The starting design is an antibody Fv set against the Immunity protein 40 domain-containing protein of Deminuibacter soli, possibly just one domain of it. All structures and binding effects here are computed, and none has been measured.

Target: MQLMNFYAARIPILGGDIYECTNNVMSSNYDNWYCDKLPGEATDEFLNRSIMKSKNYIEAYQNKDPDKIFFVLVPAI

Starting design: VH: QVQLQQSGPELVRPGASVKISCKASGYISTGLFINWVKQRPGQGLEWIGWILTYNGQTKYNEKFKGKATLTVDKSSSTAFMQLSSLTSEDSAVYFCATLGFNALLYWGQGTTVTVSS VL: DIVMTQAAFSNPVTLGTSASISCRSSKSSNSSKSSKTLYWYLQRPGQSPQLLIYRLSRRFSGVPDRFSGSGSGTDFALRISRVEAEDVGVYYCGQDLDMSPTFGTGTKLELK

Structure prediction before any mutation:
Amino acid sequence: MQLMNFYAARIPILGGDIYECTNNVMSSNYDNWYCDKLPGEATDEFLNRSIMKSKNYIEAYQNKDPDKIFFVLVPAI
Amino acid sequence: QVQLQQSGPELVRPGASVKISCKASGYISTGLFINWVKQRPGQGLEWIGWILTYNGQTKYNEKFKGKATLTVDKSSSTAFMQLSSLTSEDSAVYFCATLGFNALLYWGQGTTVTVSS
Amino acid sequence: DIVMTQAAFSNPVTLGTSASISCRSSKSSNSSKSSKTLYWYLQRPGQSPQLLIYRLSRRFSGVPDRFSGSGSGTDFALRISRVEAEDVGVYYCGQDLDMSPTFGTGTKLELK
Repeated sequence: MQLMNFYAARIPILGGDIYECTNNVMSSNYDNWYCDKLPGEATDEFLNRSIMKSKNYIEAYQNKDPDKIFFVLVPAI
Repeated sequence: QVQLQQSGPELVRPGASVKISCKASGYISTGLFINWVKQRPGQGLEWIGWILTYNGQTKYNEKFKGKATLTVDKSSSTAFMQLSSLTSEDSAVYFCATLGFNALLYWGQGTTVTVSS
Repeated sequence: DIVMTQAAFSNPVTLGTSASISCRSSKSSNSSKSSKTLYWYLQRPGQSPQLLIYRLSRRFSGVPDRFSGSGSGTDFALRISRVEAEDVGVYYCGQDLDMSPTFGTGTKLELK
């Protein structure tokens, strides 16, 4: 799971994009999720919240149609 | 810090080929859409294509089919673009950039390719 | 197939005042999701493009709130309030339909 690598490296996730692969043709379905840092949020708080939000989004999304769904995470700088 | 580091400038002769690289340092995702963009001096931006580092899948702008070939070494998260049969029209700065939120999010510093006789 | 058109130069602006840069698409998107793939870049002299606005109106991390994006259909705009010297450069709009990024022709911000 890529999320544990981000946590271990202390890299927050700004969100991600969802793509669909049908007959080996990759396309964007224009779905995204975002996790913006909140005013006054500590770096560790943001990291943990961003990882958890991404995990929850992916798990809920995969249950719908996991065979053709591809997720790409957008790391913070 | 996530960065896209491109290879250095290239001075090449017409008819030759050149291969430039783009490495995503500090980025640990198993899949990235690395896009390539051309900019001639004083001109705008042209999208060349992208490569998915996960499996090497590509998409090209029709204008660049046969000119550009995109490849990847997924173990190092390094994308490559080879430009063939070079002419003066290929003299430009070439950028790589990652796709995110349906935009080109993080950009490399650019690689200048100069084709001269 | 999408052509994104911009004027080559902005209306000249005085530092500290507002600027507006327009962008027109050759095709109208009827999908609210795909119409939100519009973005704006700034390229300062000698630098790589940098993302300012994505998904029509969202500011990217670190971009000052004096930048705002708007528009619908085929007509889009970037507004810059309180223009600063560091805002000088070429502004590109663009849109990504079917994972094929496009770029507008670019507008150079001019100061009086």

Numbering runs sequentially along each chain rather than by an antibody scheme. Binder residues are marked VH or VL, and unmarked residues belong to the target.

The Fv lies across the target's strands. VH F101, in CDR-H3, touches L14, G15, G16, Y34 and V74, and its backbone hydrogen-bonds to D17. VH F33 covers Y19, M26 and V72, while CDR-H2 meets F70 and CDR-H1 reaches the helix at N5 and F6. VL gathers around Y30 and Y34. Each candidate is compared with the working design, and its edits carry forward only if it is predicted to be better.

## VH 33 and 57

Do F to V at position 33 and Q to S at position 57, both in VH, cost us any binding?

Prediction: Yes, binding is lost. Valine only grazes V72, where the ring covered Y19, M26 and V72. Serine, in CDR-H2, drops glutamine's hydrogen bond to the N24 backbone. Uncovering a hydrophobic patch is a plausible cause, but the two edits cannot be separated.

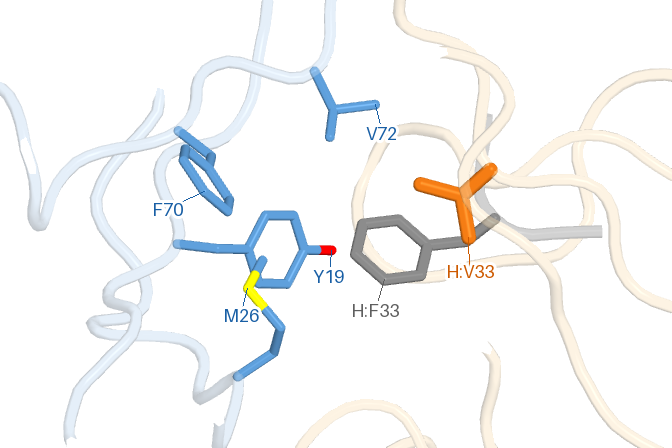
VH F to V at position 33 beside Y19, M26, F70 and V72, with the old side chain gray, the new one orange and target residues blue. These views use one predicted model apiece and draw its polar contacts as dashes; the text counts only contacts that most of the models share.

## VH 57

Would Q to F at position 57 of VH disrupt binding?

Prediction: No, binding looks undisturbed. The bond to N24 gives way to ring contacts with N24 and M26, and VH W50 also meets M26. Packing may compensate, or the bond may be worth little.

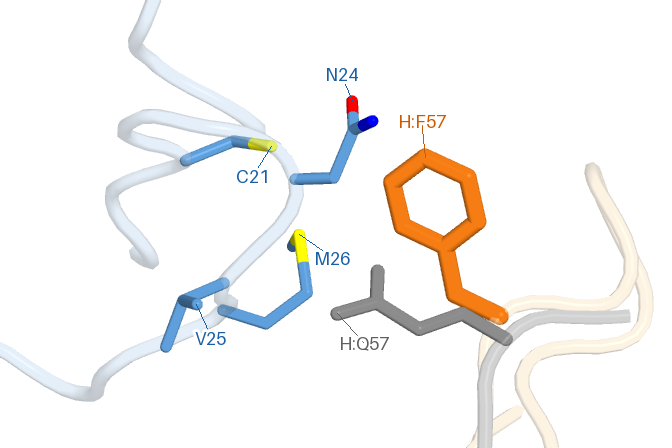
VH Q to F at position 57, near C21, N24, V25 and M26.

## VH 57 and 102

Hypothetically, would Q to N at position 57 with N to G at position 102, both in VH, make binding worse or better?

Prediction: Neither. The shorter amide still bonds to the N24 backbone. Glycine gives up a hydrogen bond to S28 and contact with Y30, so these CDR-H3 contacts seem dispensable in this pairing.

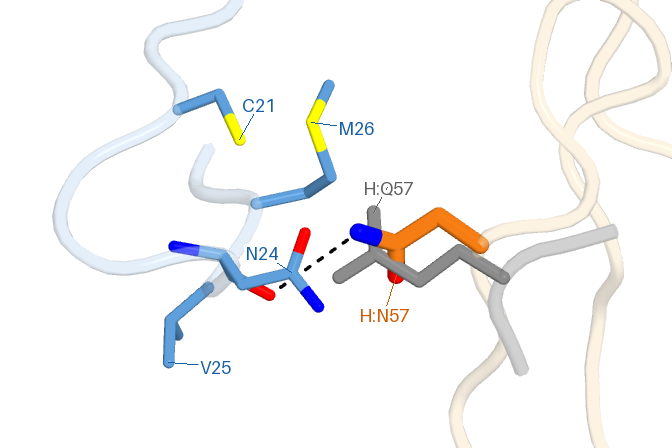
VH Q to N at position 57, near C21, N24, V25 and M26.

## VH 31 and 106

Do G to A at position 31 and Y to V at position 106, both in VH, reduce affinity?

Prediction: No, they leave it as is. Alanine, like glycine, only brushes V72. Valine, at the end of CDR-H3, loses tyrosine's hydrogen bond to the P75 backbone but keeps touching I77, which VL F60 now also reaches.

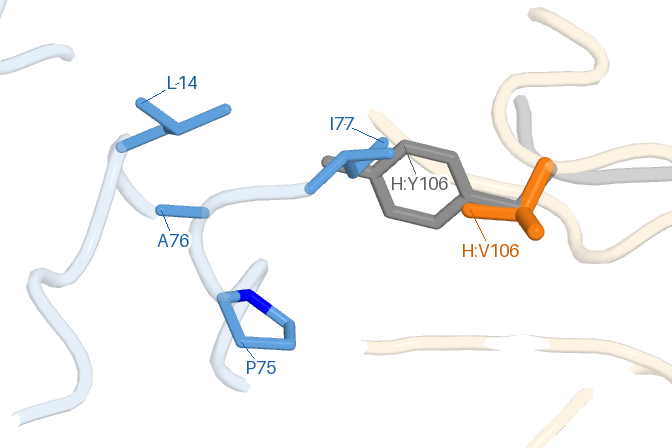
VH Y to V at position 106, with L14, P75, A76 and I77.

## VH 106

Does Y to K at position 106 of VH cost us anything?

Prediction: No cost; binding holds. Lysine keeps neither the P75 bond nor the I77 contact, suggesting that this position contributes little at the target's tail.

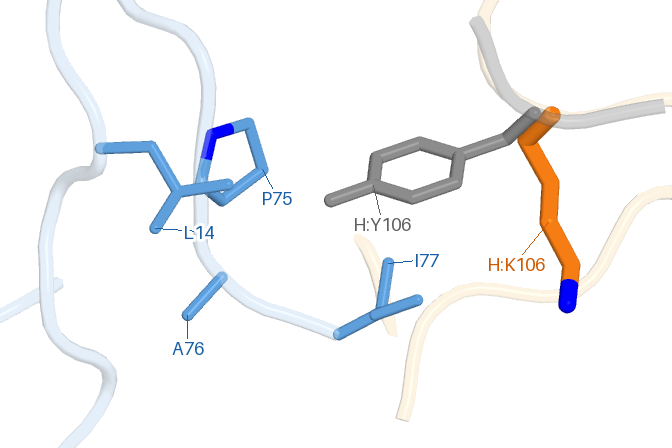
VH Y to K at position 106, with L14, P75, A76 and I77.

## VH 27

Would Y to M at position 27 of VH disturb binding?

Prediction: No, it looks unaffected. This CDR-H1 residue leaves P75 for N5, A9 and I11, while VH I28 loses N5 and F6. Flexible methionine seems to trade contacts without net gain.

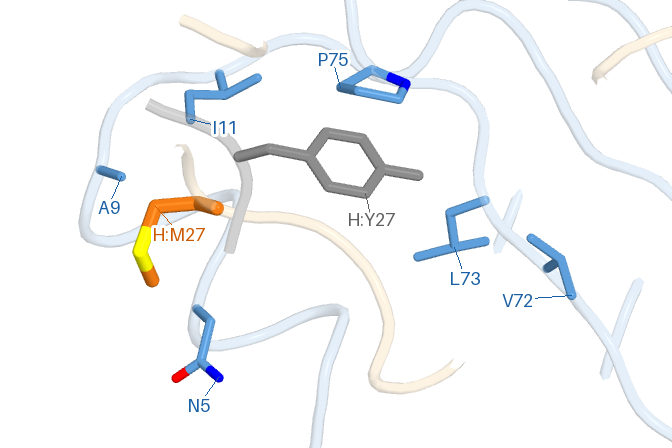
VH Y to M at position 27, among N5, A9, I11, V72, L73 and P75.

## VL 55

Would R to G at position 55 of VL make this a worse binder or a better one?

Prediction: Neither worse nor better. Hydrogen bonds from CDR-L2 to N32 and Y34 vanish without replacement. Such bonds may gain little over those the same groups make with water.

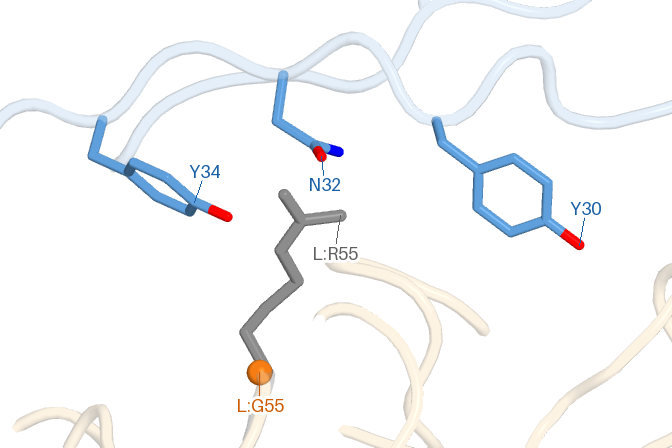
VL R to G at position 55, near Y30, N32 and Y34.

## VH 52

Does L to F at position 52 of VH reduce affinity for the target?

Prediction: No, it raises it. Leucine touched only F70, whereas phenylalanine spans M26, F70 and V72, and VH W50 joins in at M26. The broad ring probably covers this hydrophobic strand surface more fully. The candidate becomes the working design.

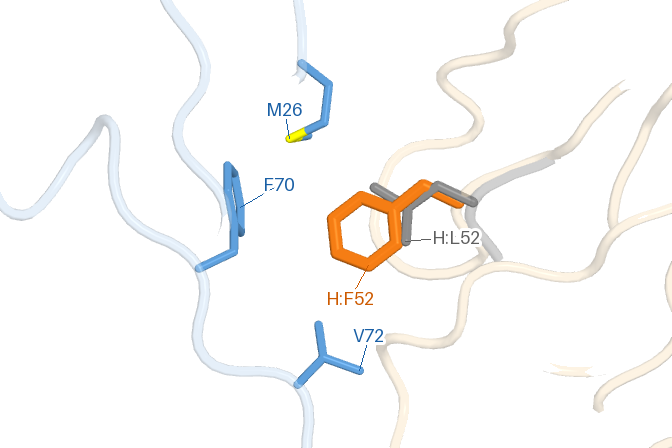
VH L to F at position 52, against M26, F70 and V72.

## VH 54 and 101

Is there a binding cost to Y to L at position 54 with F to L at position 101, both in VH?

Prediction: Yes, binding weakens. VH L54 still meets F70. VH L101 keeps G15, V74 and the backbone bond to D17, but loses L14, G16 and Y34. Neighbouring VH N102 also leaves S28 and Y30. The missing ring at 101 is the likelier cause, though it is not tested alone.

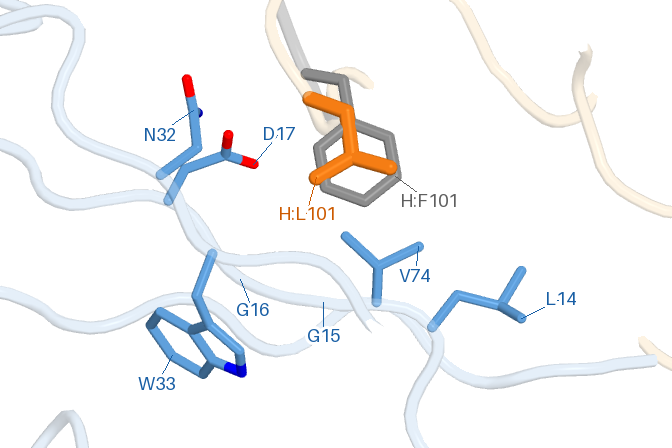
VH F to L at position 101, among L14, G15, G16, D17, N32, W33 and V74.

## VH 57 again

Would Q to N at position 57 of VH, on its own, disrupt binding?

Prediction: No, binding looks undisturbed. With VH F52 present, asparagine misses the N24 backbone but retains glutamine's contact with M26. Again the hydrogen bond appears optional.

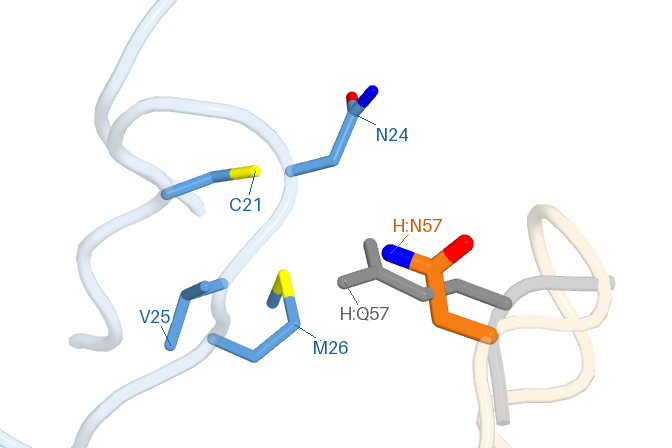
VH Q to N at position 57, near C21, N24, V25 and M26.

## VH 30

Hypothetically, would T to I at position 30 of VH worsen binding or improve it?

Prediction: Neither. Threonine in CDR-H1 only skims Q2, and isoleucine finds no lasting partner. Added hydrophobicity presumably needs a surface to rest on.

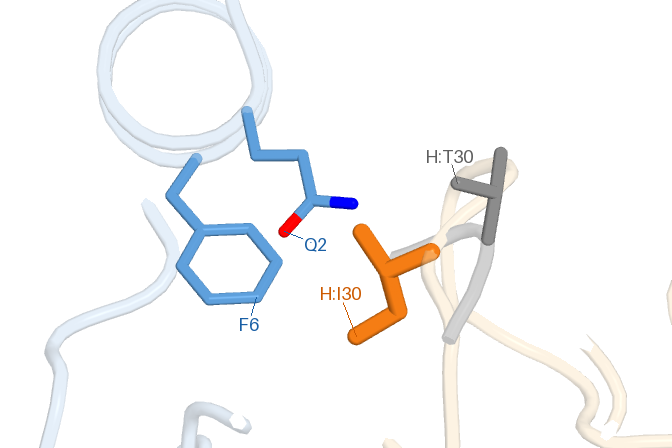
VH T to I at position 30, near Q2 and F6.

## VH 106 again

Does Y to P at position 106 of VH lower affinity?

Prediction: No, it stays about the same. Proline loses the P75 bond and hardly reaches I77, which VL F60 picks up. VH F52 also slips off V72 and VH L99 off Y19; the contacts do not explain why this goes unpunished.

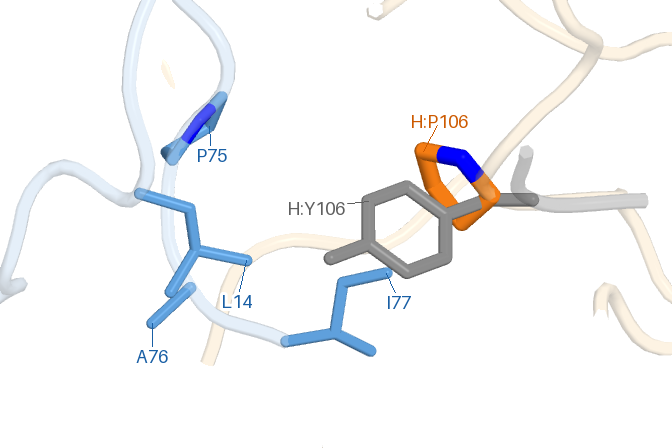
VH Y to P at position 106, with L14, P75, A76 and I77.

## VH 54 and 105

Do Y to I at position 54 and L to V at position 105, both in VH, cost us anything?

Prediction: No cost; binding holds. Isoleucine leaves F70, and the shorter valine scarcely reaches V74. New contacts may compensate, including VH L32 on V72 and a salt bridge from VL R55 to D17. Tolerating a lost ring at 54 strengthens the suspicion that 101 caused the earlier decline.

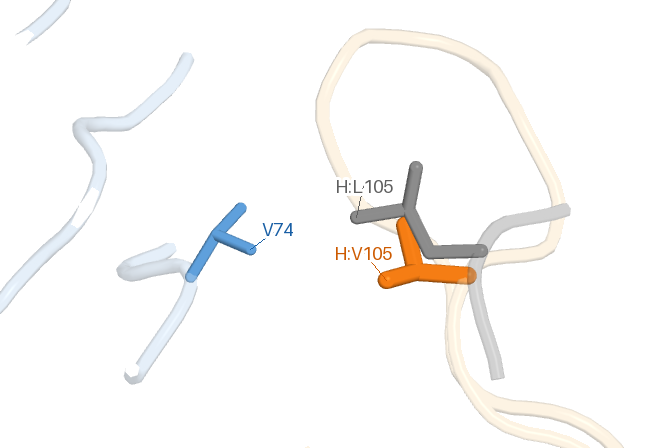
VH L to V at position 105, beside V74.

## VH 28 and 31

Would I to P at position 28 with G to N at position 31, both in VH, disrupt binding?

Prediction: No, they enhance it. Proline keeps N5 and F6, exchanges A9 for I11, and adds a backbone hydrogen bond to N5. Where glycine only brushed V72, asparagine rests on Q2 and bonds to the F71 backbone. Proline may stiffen CDR-H1 while the amide anchors it, but neither can be credited alone. Both edits enter the working design.

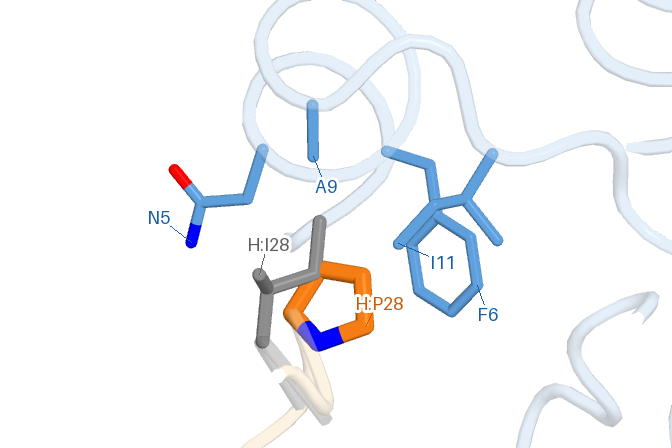
VH I to P at position 28, with N5, F6, A9 and I11.

## VH 106 and VL 58

Would Y to F at position 106 of VH with R to Y at position 58 of VL leave binding worse or better?

Prediction: Neither. Phenylalanine still touches P75 and I77 but has no hydroxyl to bond with. Tyrosine in CDR-L2 loses arginine's contact with Y34 and salt bridge to D36. New contacts from VH Y27 to F6 and L73 may offset these losses.

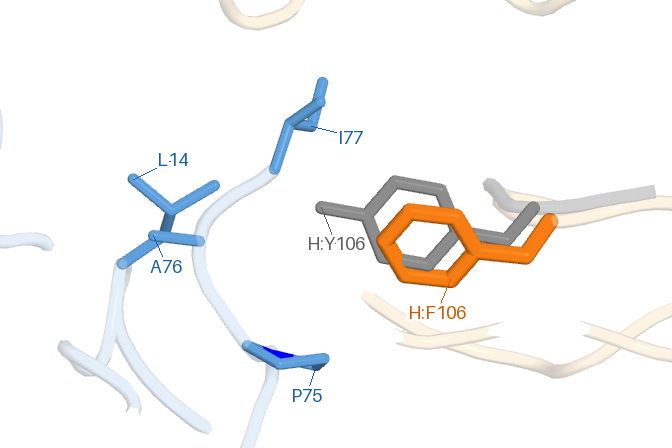
VH Y to F at position 106, with L14, P75, A76 and I77.

## VH 105 and 106

Do L to I at position 105 and Y to Q at position 106, both in VH, reduce affinity?

Prediction: No, they leave it as is. Isoleucine takes over leucine's hydrophobic contact with V74. Glutamine keeps I77 and releases P75, consistent with a permissive position.

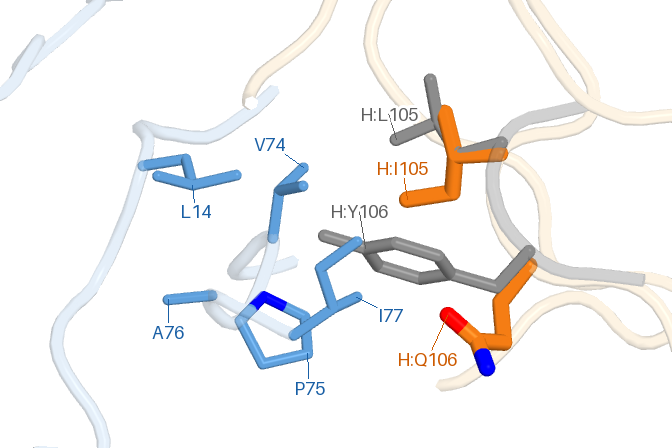
VH L to I at position 105 and Y to Q at position 106, with L14, V74, P75, A76 and I77.

## VH 99

Does L to R at position 99 of VH cost us any binding?

Prediction: No, binding holds. Arginine in CDR-H3 lies against Y19 as leucine did and adds a hydrogen bond to it. The cost of drawing a charge away from water may cancel that gain.

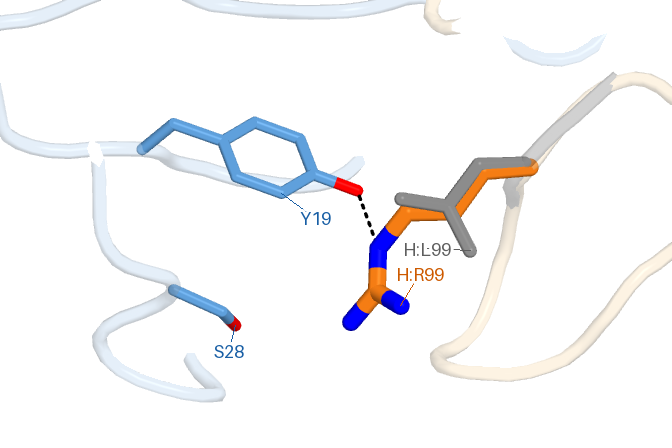
VH L to R at position 99, near Y19 and S28.

## VL 58 and 97

Would R to K at position 58 with L to I at position 97, both in VL, disrupt binding?

Prediction: No, it looks undisturbed. Lysine, also long and positive, preserves the Y34 contact and D36 salt bridge. In CDR-L3, isoleucine only grazes Y30, as leucine did.

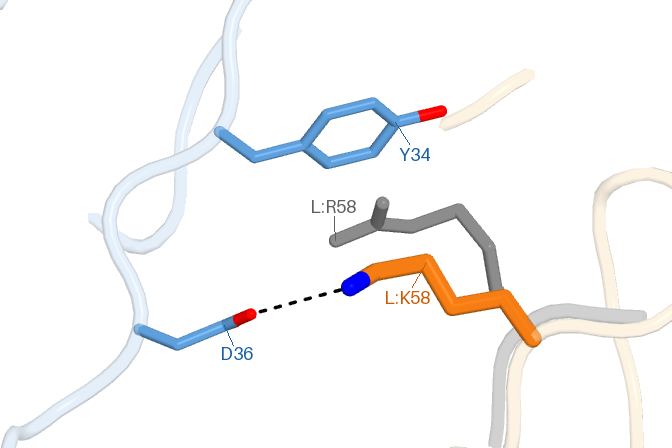
VL R to K at position 58, with Y34 and D36.

## What the target wants

The best design carries three VH edits: I to P at position 28, G to N at position 31 and L to F at position 52. It is predicted to bind far better than the start, with a confidently modelled interface.

Final design: VH: QVQLQQSGPELVRPGASVKISCKASGYPSTNLFINWVKQRPGQGLEWIGWIFTYNGQTKYNEKFKGKATLTVDKSSSTAFMQLSSLTSEDSAVYFCATLGFNALLYWGQGTTVTVSS VL: DIVMTQAAFSNPVTLGTSASISCRSSKSSNSSKSSKTLYWYLQRPGQSPQLLIYRLSRRFSGVPDRFSGSGSGTDFALRISRVEAEDVGVYYCGQDLDMSPTFGTGTKLELK

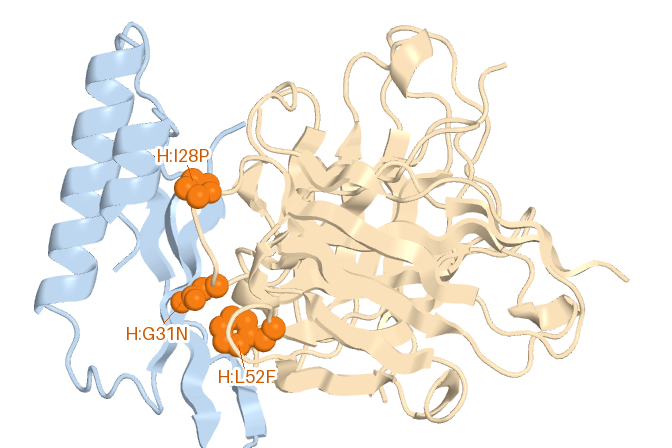
The final complex, with the target pale blue, the binder pale orange and side chains that differ from the start as orange spheres.

The predictions favor aromatic cover of the target's strands: phenylalanine at VH 33 and 52 over Y19, M26, F70 and V72, and at VH 101 across L14, G15, Y34 and V74. The evidence is cleanest at 52, the only one of these edited alone. They also favor pairing proline at VH 28, against N5, F6 and I11, with asparagine at VH 31, whose amide reaches the F71 backbone.

Elsewhere the modelled interface is forgiving. VH 57 and 106 accept varied side chains, and candidates lacking the polar contacts of VH 102, VL 55 or VL 58 hold their ground. What the predictions caution against is shrinking the rings at VH 33 and 101, since both candidates that do so fare worse, although each carries a second edit.